A nanobody against coactosin from Anaeramoeba flamelloides

The surface that this nanobody covers on coactosin from Anaeramoeba flamelloides is made of a helix, the strands beside it and the neighbouring loops. The helix presents acidic and polar side chains, the strands offer a tryptophan and a methionine, and the loops add further negative charge. Every structure and every effect on binding described here is predicted by computer, not measured.

The target sequence is: MANVEDPAIEEAYNDVRDDNTESNWMACGYVGKTNDLEMIGTGSGGIDEMKSLFDATQVVYGYLRVIAGDEESKRPKFVFITWVGENCGVMRRARVSVHKADVKKVIKQFAIERMGTEESEFEYEDIMKEVRKVGGADYQGNW

The starting nanobody, 113 residues long, is: QVQLQESGGGLVQAGGSLRLSCAASGNIGDINLVGWYRQAPGKEREFVAAISVGGNTGYADSVKGRFTISRDNAKNTVYLQMNSLKPEDTAVYYCASNMRSYWGQGTQVTVSS

The two are predicted to dock like this:
Amino acid sequence: MANVEDPAIEEAYNDVRDDNTESNWMACGYVGKTNDLEMIGTGSGGIDEMKSLFDATQVVYGYLRVIAGDEESKRPKFVFITWVGENCGVMRRARVSVHKADVKKVIKQFAIERMGTEESEFEYEDIMKEVRKVGGADYQGNW
Amino acid sequence: QVQLQESGGGLVQAGGSLRLSCAASGNIGDINLVGWYRQAPGKEREFVAAISVGGNTGYADSVKGRFTISRDNAKNTVYLQMNSLKPEDTAVYYCASNMRSYWGQGTQVTVSS
Repeated sequence: MANVEDPAIEEAYNDVRDDNTESNWMACGYVGKTNDLEMIGTGSGGIDEMKSLFDATQVVYGYLRVIAGDEESKRPKFVFITWVGENCGVMRRARVSVHKADVKKVIKQFAIERMGTEESEFEYEDIMKEVRKVGGADYQGNW
Repeated sequence: QVQLQESGGGLVQAGGSLRLSCAASGNIGDINLVGWYRQAPGKEREFVAAISVGGNTGYADSVKGRFTISRDNAKNTVYLQMNSLKPEDTAVYYCASNMRSYWGQGTQVTVSS
């Protein structure tokens, strides 16, 4: 199991959910070779800023707020992000699915999730296309 | 305690270049993420670029291809190379560490047309 008990993780998750905060993303990662997770970043630069943490040797569990819809009906939507670096190690990679479930006990509410091993899998426009598909009827936006 | 100090701002004509520096008083290698942000008059502060301790980078779409962030751990400094500057790049530029709990004083960049 992964240890997700660090209160900074839940605090950052709540900040990202709060539309009144500047923070629109947070990320946590492993402490060394342990199964303990710690906060590794937060900010207001969205997925483009979060990608600066996507190291080939690391796994990153991220949470992202995006604004979906048209100019008349904009709504926050939330995305669970999993980055799995190609050099993170066989045992670490094998445990991501189980450890991701532990992270989701803290990061509970999101519209979609996205997992990948290459930065090109986390482009803003591709994420937005997926977000719009799950909320298309409610937003009257472009699909 | 890590303090960040920006420098390198100035006045430049459109199409020109500037290089901003963000010098740290502590070991910048202990900071997971250092970023550049900017704030134009009457606007909210916005993300420009970030670099992690591992050297991976991220850029706002508005500066991608024109700006390059880099770090030199030996000099304890993060740089922002800004090329092909436009009037809309005019702002006070700030560097900040993880969690954005520590901001510098800022450096003014003015791009004239």

Residues are numbered sequentially along each chain, without an antibody numbering scheme. At the start, the binder's framework meets the helix: Y37 hydrogen bonds to target E49, F47 lies against target G45, D48 and E49, and K64 forms a salt bridge with target D48. Of the binder's loops, CDR1 reaches target W25, CDR2 sits at target S52, and CDR3 covers the strand around target G41. Each mutant is made from the running best and compared with it.

The first mutant carries G29R in CDR1, where the glycine has no lasting contact with the target. The predicted effect is neutral, and the starting design remains the running best. The arginine finds no steady partner either. A positive charge might suit an acidic surface, but this one is probably too far away to matter.

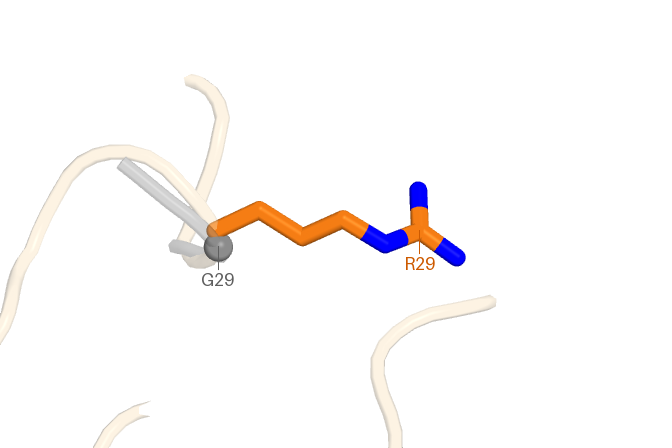
G29R is shown with the old residue in gray and the new one in orange; target residues, blue in the close-ups, are here too distant to be drawn. These views use one predicted model apiece and draw its polar contacts as dashes; a bond that most other predictions lack is treated as absent in the text.

N56L replaces a CDR2 asparagine that rests against target S52. By the model, this mutant is far less likely to bind, and N56 stays. No reliable placement of the binder emerges, so the leucine's contacts cannot be described. Leucine is near asparagine in size but has no hydrogen-bonding side chain, which suggests that this polar part of the target prefers a polar partner.

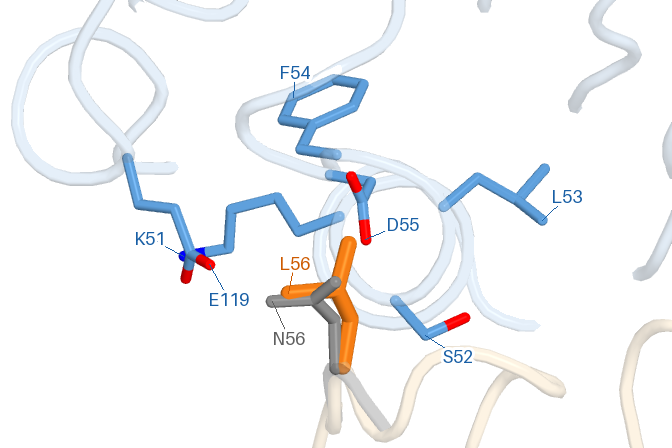
N56L is laid onto the earlier design's pose, beside target K51, S52, L53, F54, D55 and E119.

Nearby in CDR2, G54N adds a side chain to a glycine that only grazes target D55. The predicted effect is positive, and the mutant becomes the running best. The asparagine now lies against D55. It probably closes a gap at the edge of the interface, with an amide that is compatible with both the aspartate and the surrounding water.

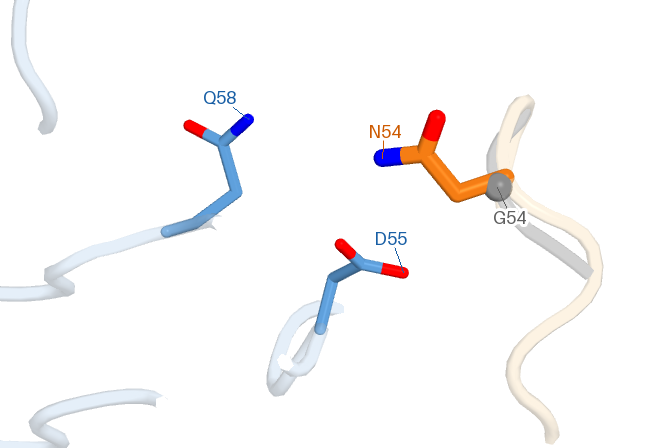
G54N is shown with target D55 and Q58.

In CDR3, M99H exchanges a methionine that leans on target M39. The model makes this mutant more likely to bind, so H99 joins N54 in the running best. The histidine has no persistent contact with the target, and the contacts therefore do not explain the gain. They suggest only that the long methionine side chain is dispensable.

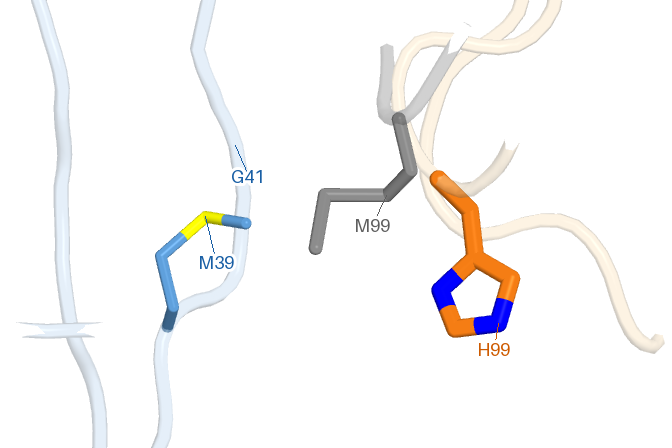
M99H is shown with target M39 and G41.

S52L alters the binder's S52, a CDR2 residue that hydrogen bonds to the backbone of the target's own S52. The predicted effect is strongly negative, and the serine is kept. The binder adopts a different pose, with the leucine against target V90 and R93, outside the original site. Loss of the hydroxyl, added bulk or both may make the earlier arrangement untenable, so these new contacts are best read as a sign of displacement.

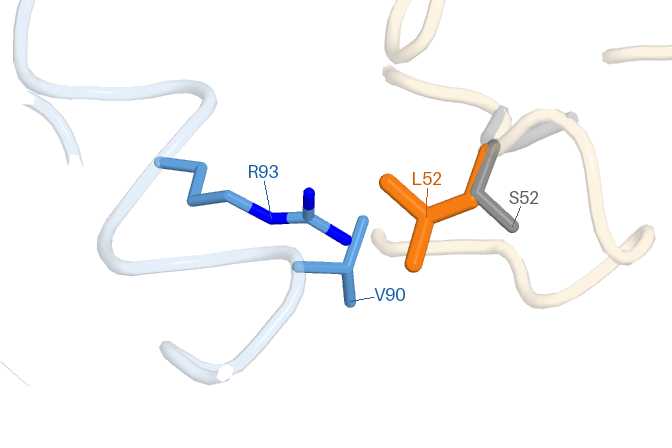
S52L is shown with target V90 and R93, with the old binder laid onto the new pose.

The substitution L33T falls in CDR1, on the leucine that touches target W25. This mutant is much less likely to bind, by the model, and is set aside. The binder no longer has a dependable position on the target. Threonine is shorter and more polar than leucine, and a plausible reading is that it cannot supply the nonpolar cover that the tryptophan ring needs.

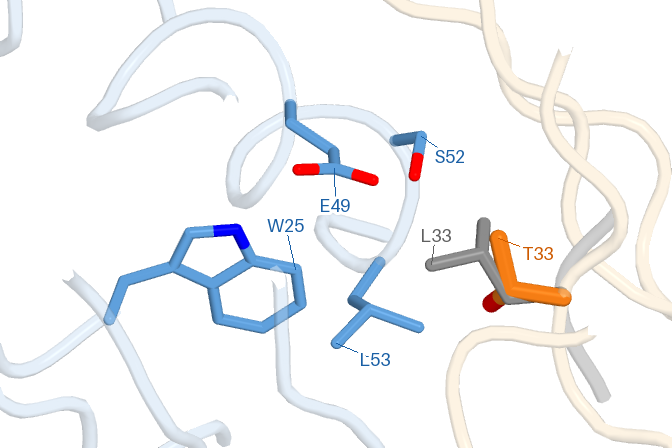
L33T is shown with target W25, E49, S52 and L53.

H99P returns to CDR3 and the histidine that makes no steady contact. Here the predicted effect is positive, and the running best now carries N54 and P99. The proline sits against target M39 and I40. Elsewhere, binder N98 gains a hydrogen bond to the backbone of target T42, and binder L33 reaches target L53. Because proline's ring restricts the backbone, it may hold the loop in a shape that fits the strand, helping its neighbour while adding a compact nonpolar surface of its own.

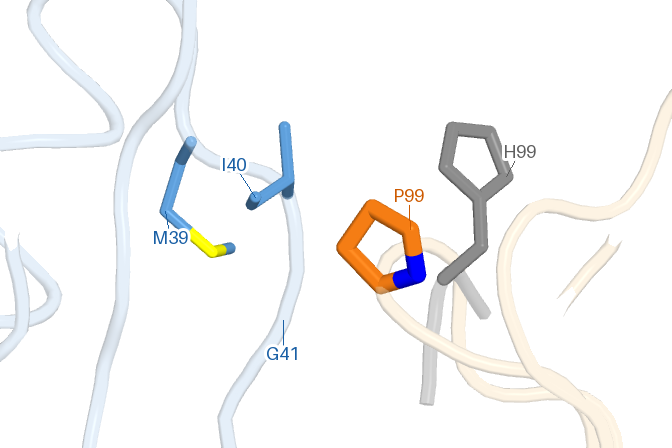
H99P is shown with target M39, I40 and G41.

A50Y puts a tyrosine in CDR2 in place of an alanine that lightly brushes target E49 and S52. The predicted effect is negative and large, so A50 remains. The model cannot settle on a trustworthy pose for the mutant. The likely cause is crowding: a methyl group already reaches the helix, leaving little room for an aromatic ring.

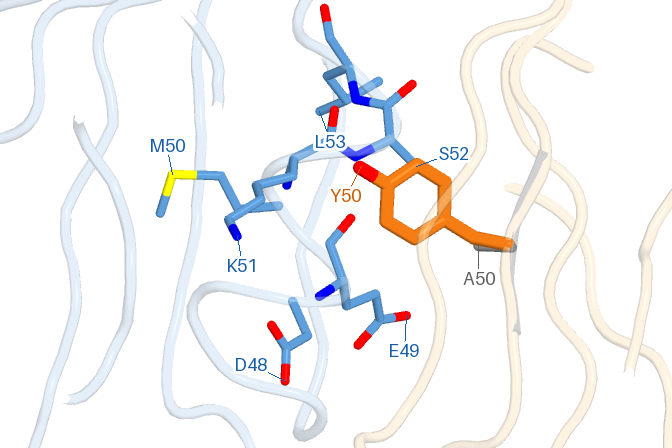
A50Y is laid onto the earlier design's pose, beside target residues D48 through L53.

With T57V, a CDR2 threonine in marginal contact with target K51 and S52 trades its hydroxyl for a methyl. By the model, the mutant is about as likely to bind as the running best, which keeps T57. The valine skims the same residues, and binder L33 picks up a contact with target S52 to no evident benefit. The threonine's hydroxyl appears to contribute little.

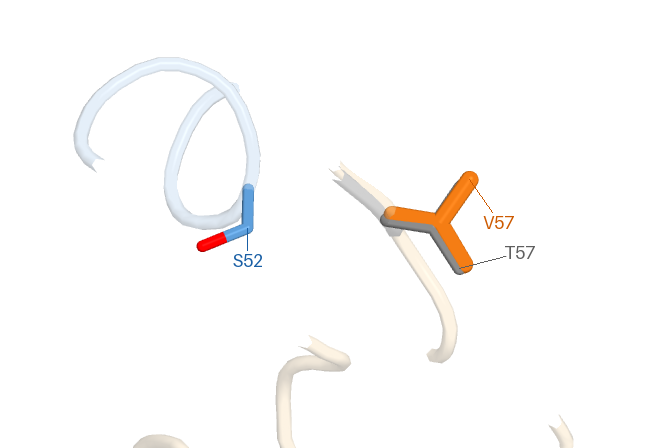
T57V is shown with target S52.

P99V replaces the CDR3 proline that lies on target M39 and I40. The mutant is far less likely to bind, by the model, and is not carried forward. The valine touches target T42 instead, and binder N98 loses its hydrogen bond to that residue's backbone. Since valine is also small and nonpolar, the result points to backbone geometry as proline's likely contribution.

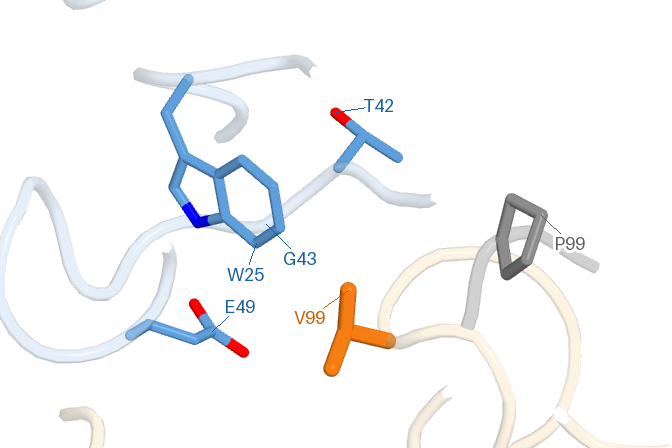
P99V is shown with target W25, T42, G43 and E49, with the old binder laid onto the new pose.

P99I tries a somewhat larger side chain in place of the same proline, next to target M39 and I40. Again the predicted effect is strongly negative, and P99 stays. The isoleucine meets target I40 and G41, but the bond from binder N98 to target T42 disappears, as does the contact of binder L33 with target L53. Both arrived with proline, which supports the idea that it organizes the interface beyond its own side chain.

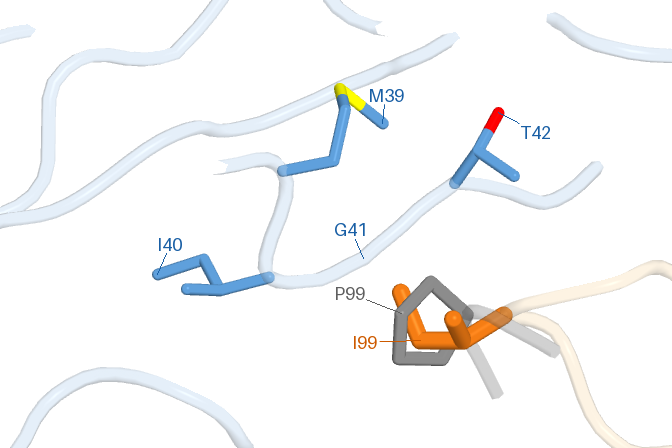
P99I is shown with target M39, I40, G41 and T42.

S52A removes the hydroxyl from the CDR2 serine that bonds to the backbone of target S52. The model finds this mutant much less likely to bind, and the running best is unchanged. The alanine hardly reaches target S52, and its neighbours rearrange. Binder N54 exchanges its packing against target D55 for a hydrogen bond, while binder N56 gives up the packing and hydrogen bond it has with D55 in the running best and bonds to the backbone of target F54. Alanine adds no bulk, so the missing serine hydrogen bond is the probable cause, and the new bonds do not seem to compensate.

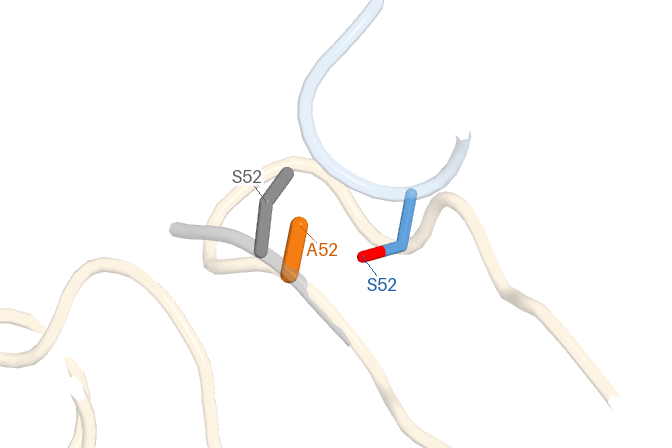
Binder S52A is shown with target S52.

In S52I, that same backbone-bonding serine gives way to a branched hydrocarbon side chain. A large negative effect is predicted, and the serine is retained. As with leucine, the binder takes up another pose, this time with the isoleucine against target V90. Alanine, leucine and isoleucine all lack a hydroxyl, which may be their common defect, while the bulk of the larger two may account for the displacement.

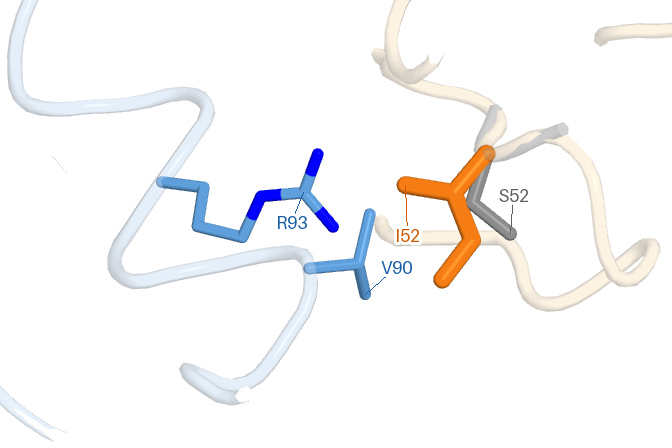
S52I is shown with target V90 and R93, with the old binder laid onto the new pose.

L33F places an aromatic ring in CDR1, where the leucine now contacts target W25 and L53. The predicted effect is roughly neutral, and L33 stays in the running best. The phenylalanine preserves both contacts and also touches target E49. Taken with the threonine mutant, this suggests that the position needs a sizeable nonpolar side chain but is tolerant of its exact shape.

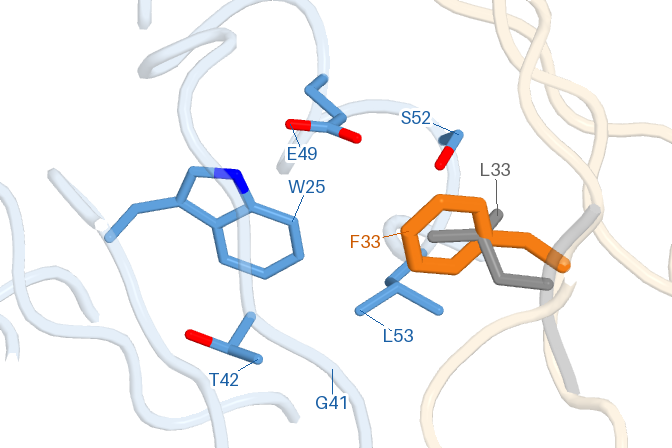
L33F is shown with target W25, G41, T42, E49, S52 and L53.

G58P changes a CDR2 glycine that lies just within reach of target D48 and S52. By the model, the mutant is far less likely to bind, and the glycine is kept. The proline presses against target D48, E49 and S52. New packing also appears between binder L33 and target E49, binder R45 and target E22, and the S52 residues of the two chains. However, binder L33 loses its packing with target L53, binder Y37 with target E49, and binder F47 with target D48. The ring probably shifts the binder on the helix, or denies the loop a conformation open to glycine, and the added contacts do not appear to make up for those disturbed.

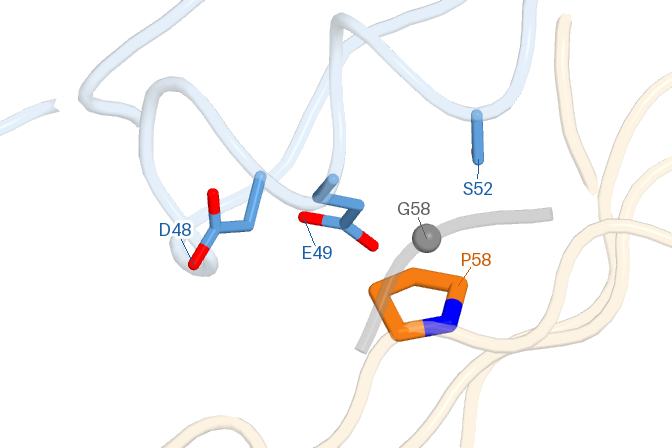
G58P is shown with target D48, E49 and S52.

The best design overall carries G54N and M99P, the latter reached by way of histidine. By the model, it is far more likely to bind than the starting nanobody, and its interface is predicted with confidence.

Its sequence is: QVQLQESGGGLVQAGGSLRLSCAASGNIGDINLVGWYRQAPGKEREFVAAISVNGNTGYADSVKGRFTISRDNAKNTVYLQMNSLKPEDTAVYYCASNPRSYWGQGTQVTVSS

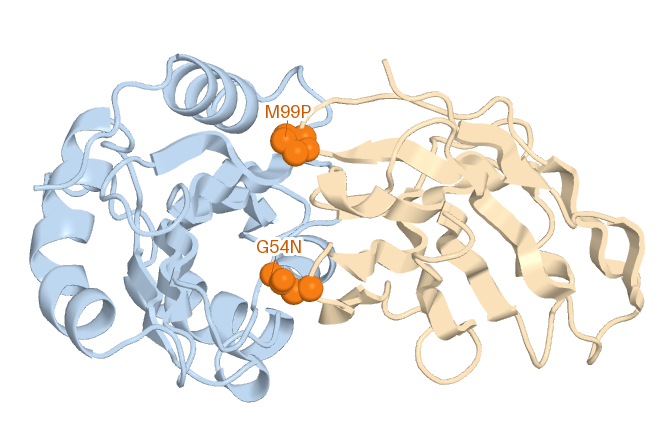
The whole final complex is shown with the target in pale blue, the binder in pale orange and the side chains that differ from the start as orange spheres.

Along the target's helix and the loop that follows it, the predictions favor a CDR2 of small and polar residues. Binder position 52 calls for serine, bonded to the backbone of target S52. Asparagine suits position 54, against target D55, and position 56, where it touches target S52 and hydrogen bonds to D55. Positions 50 and 58 do best as alanine and glycine among the residues tried. The binder's framework residues Y37, F47 and K64 meet the acidic pair D48 and E49 on the target, although no mutant tests them directly.

On the strands, the predictions favor leucine or phenylalanine at binder position 33, covering target W25 and the adjacent helix residue L53, and proline at position 99, against target M39 and I40. In this arrangement binder N32 and N98 hydrogen bond to the backbone of target I40 and T42, respectively. The changes to avoid, by the model, are aliphatic side chains at 52, leucine at 56, threonine at 33, valine or isoleucine in place of P99, and a tyrosine at 50 or proline at 58, where a light contact with the helix seems to leave little room for more.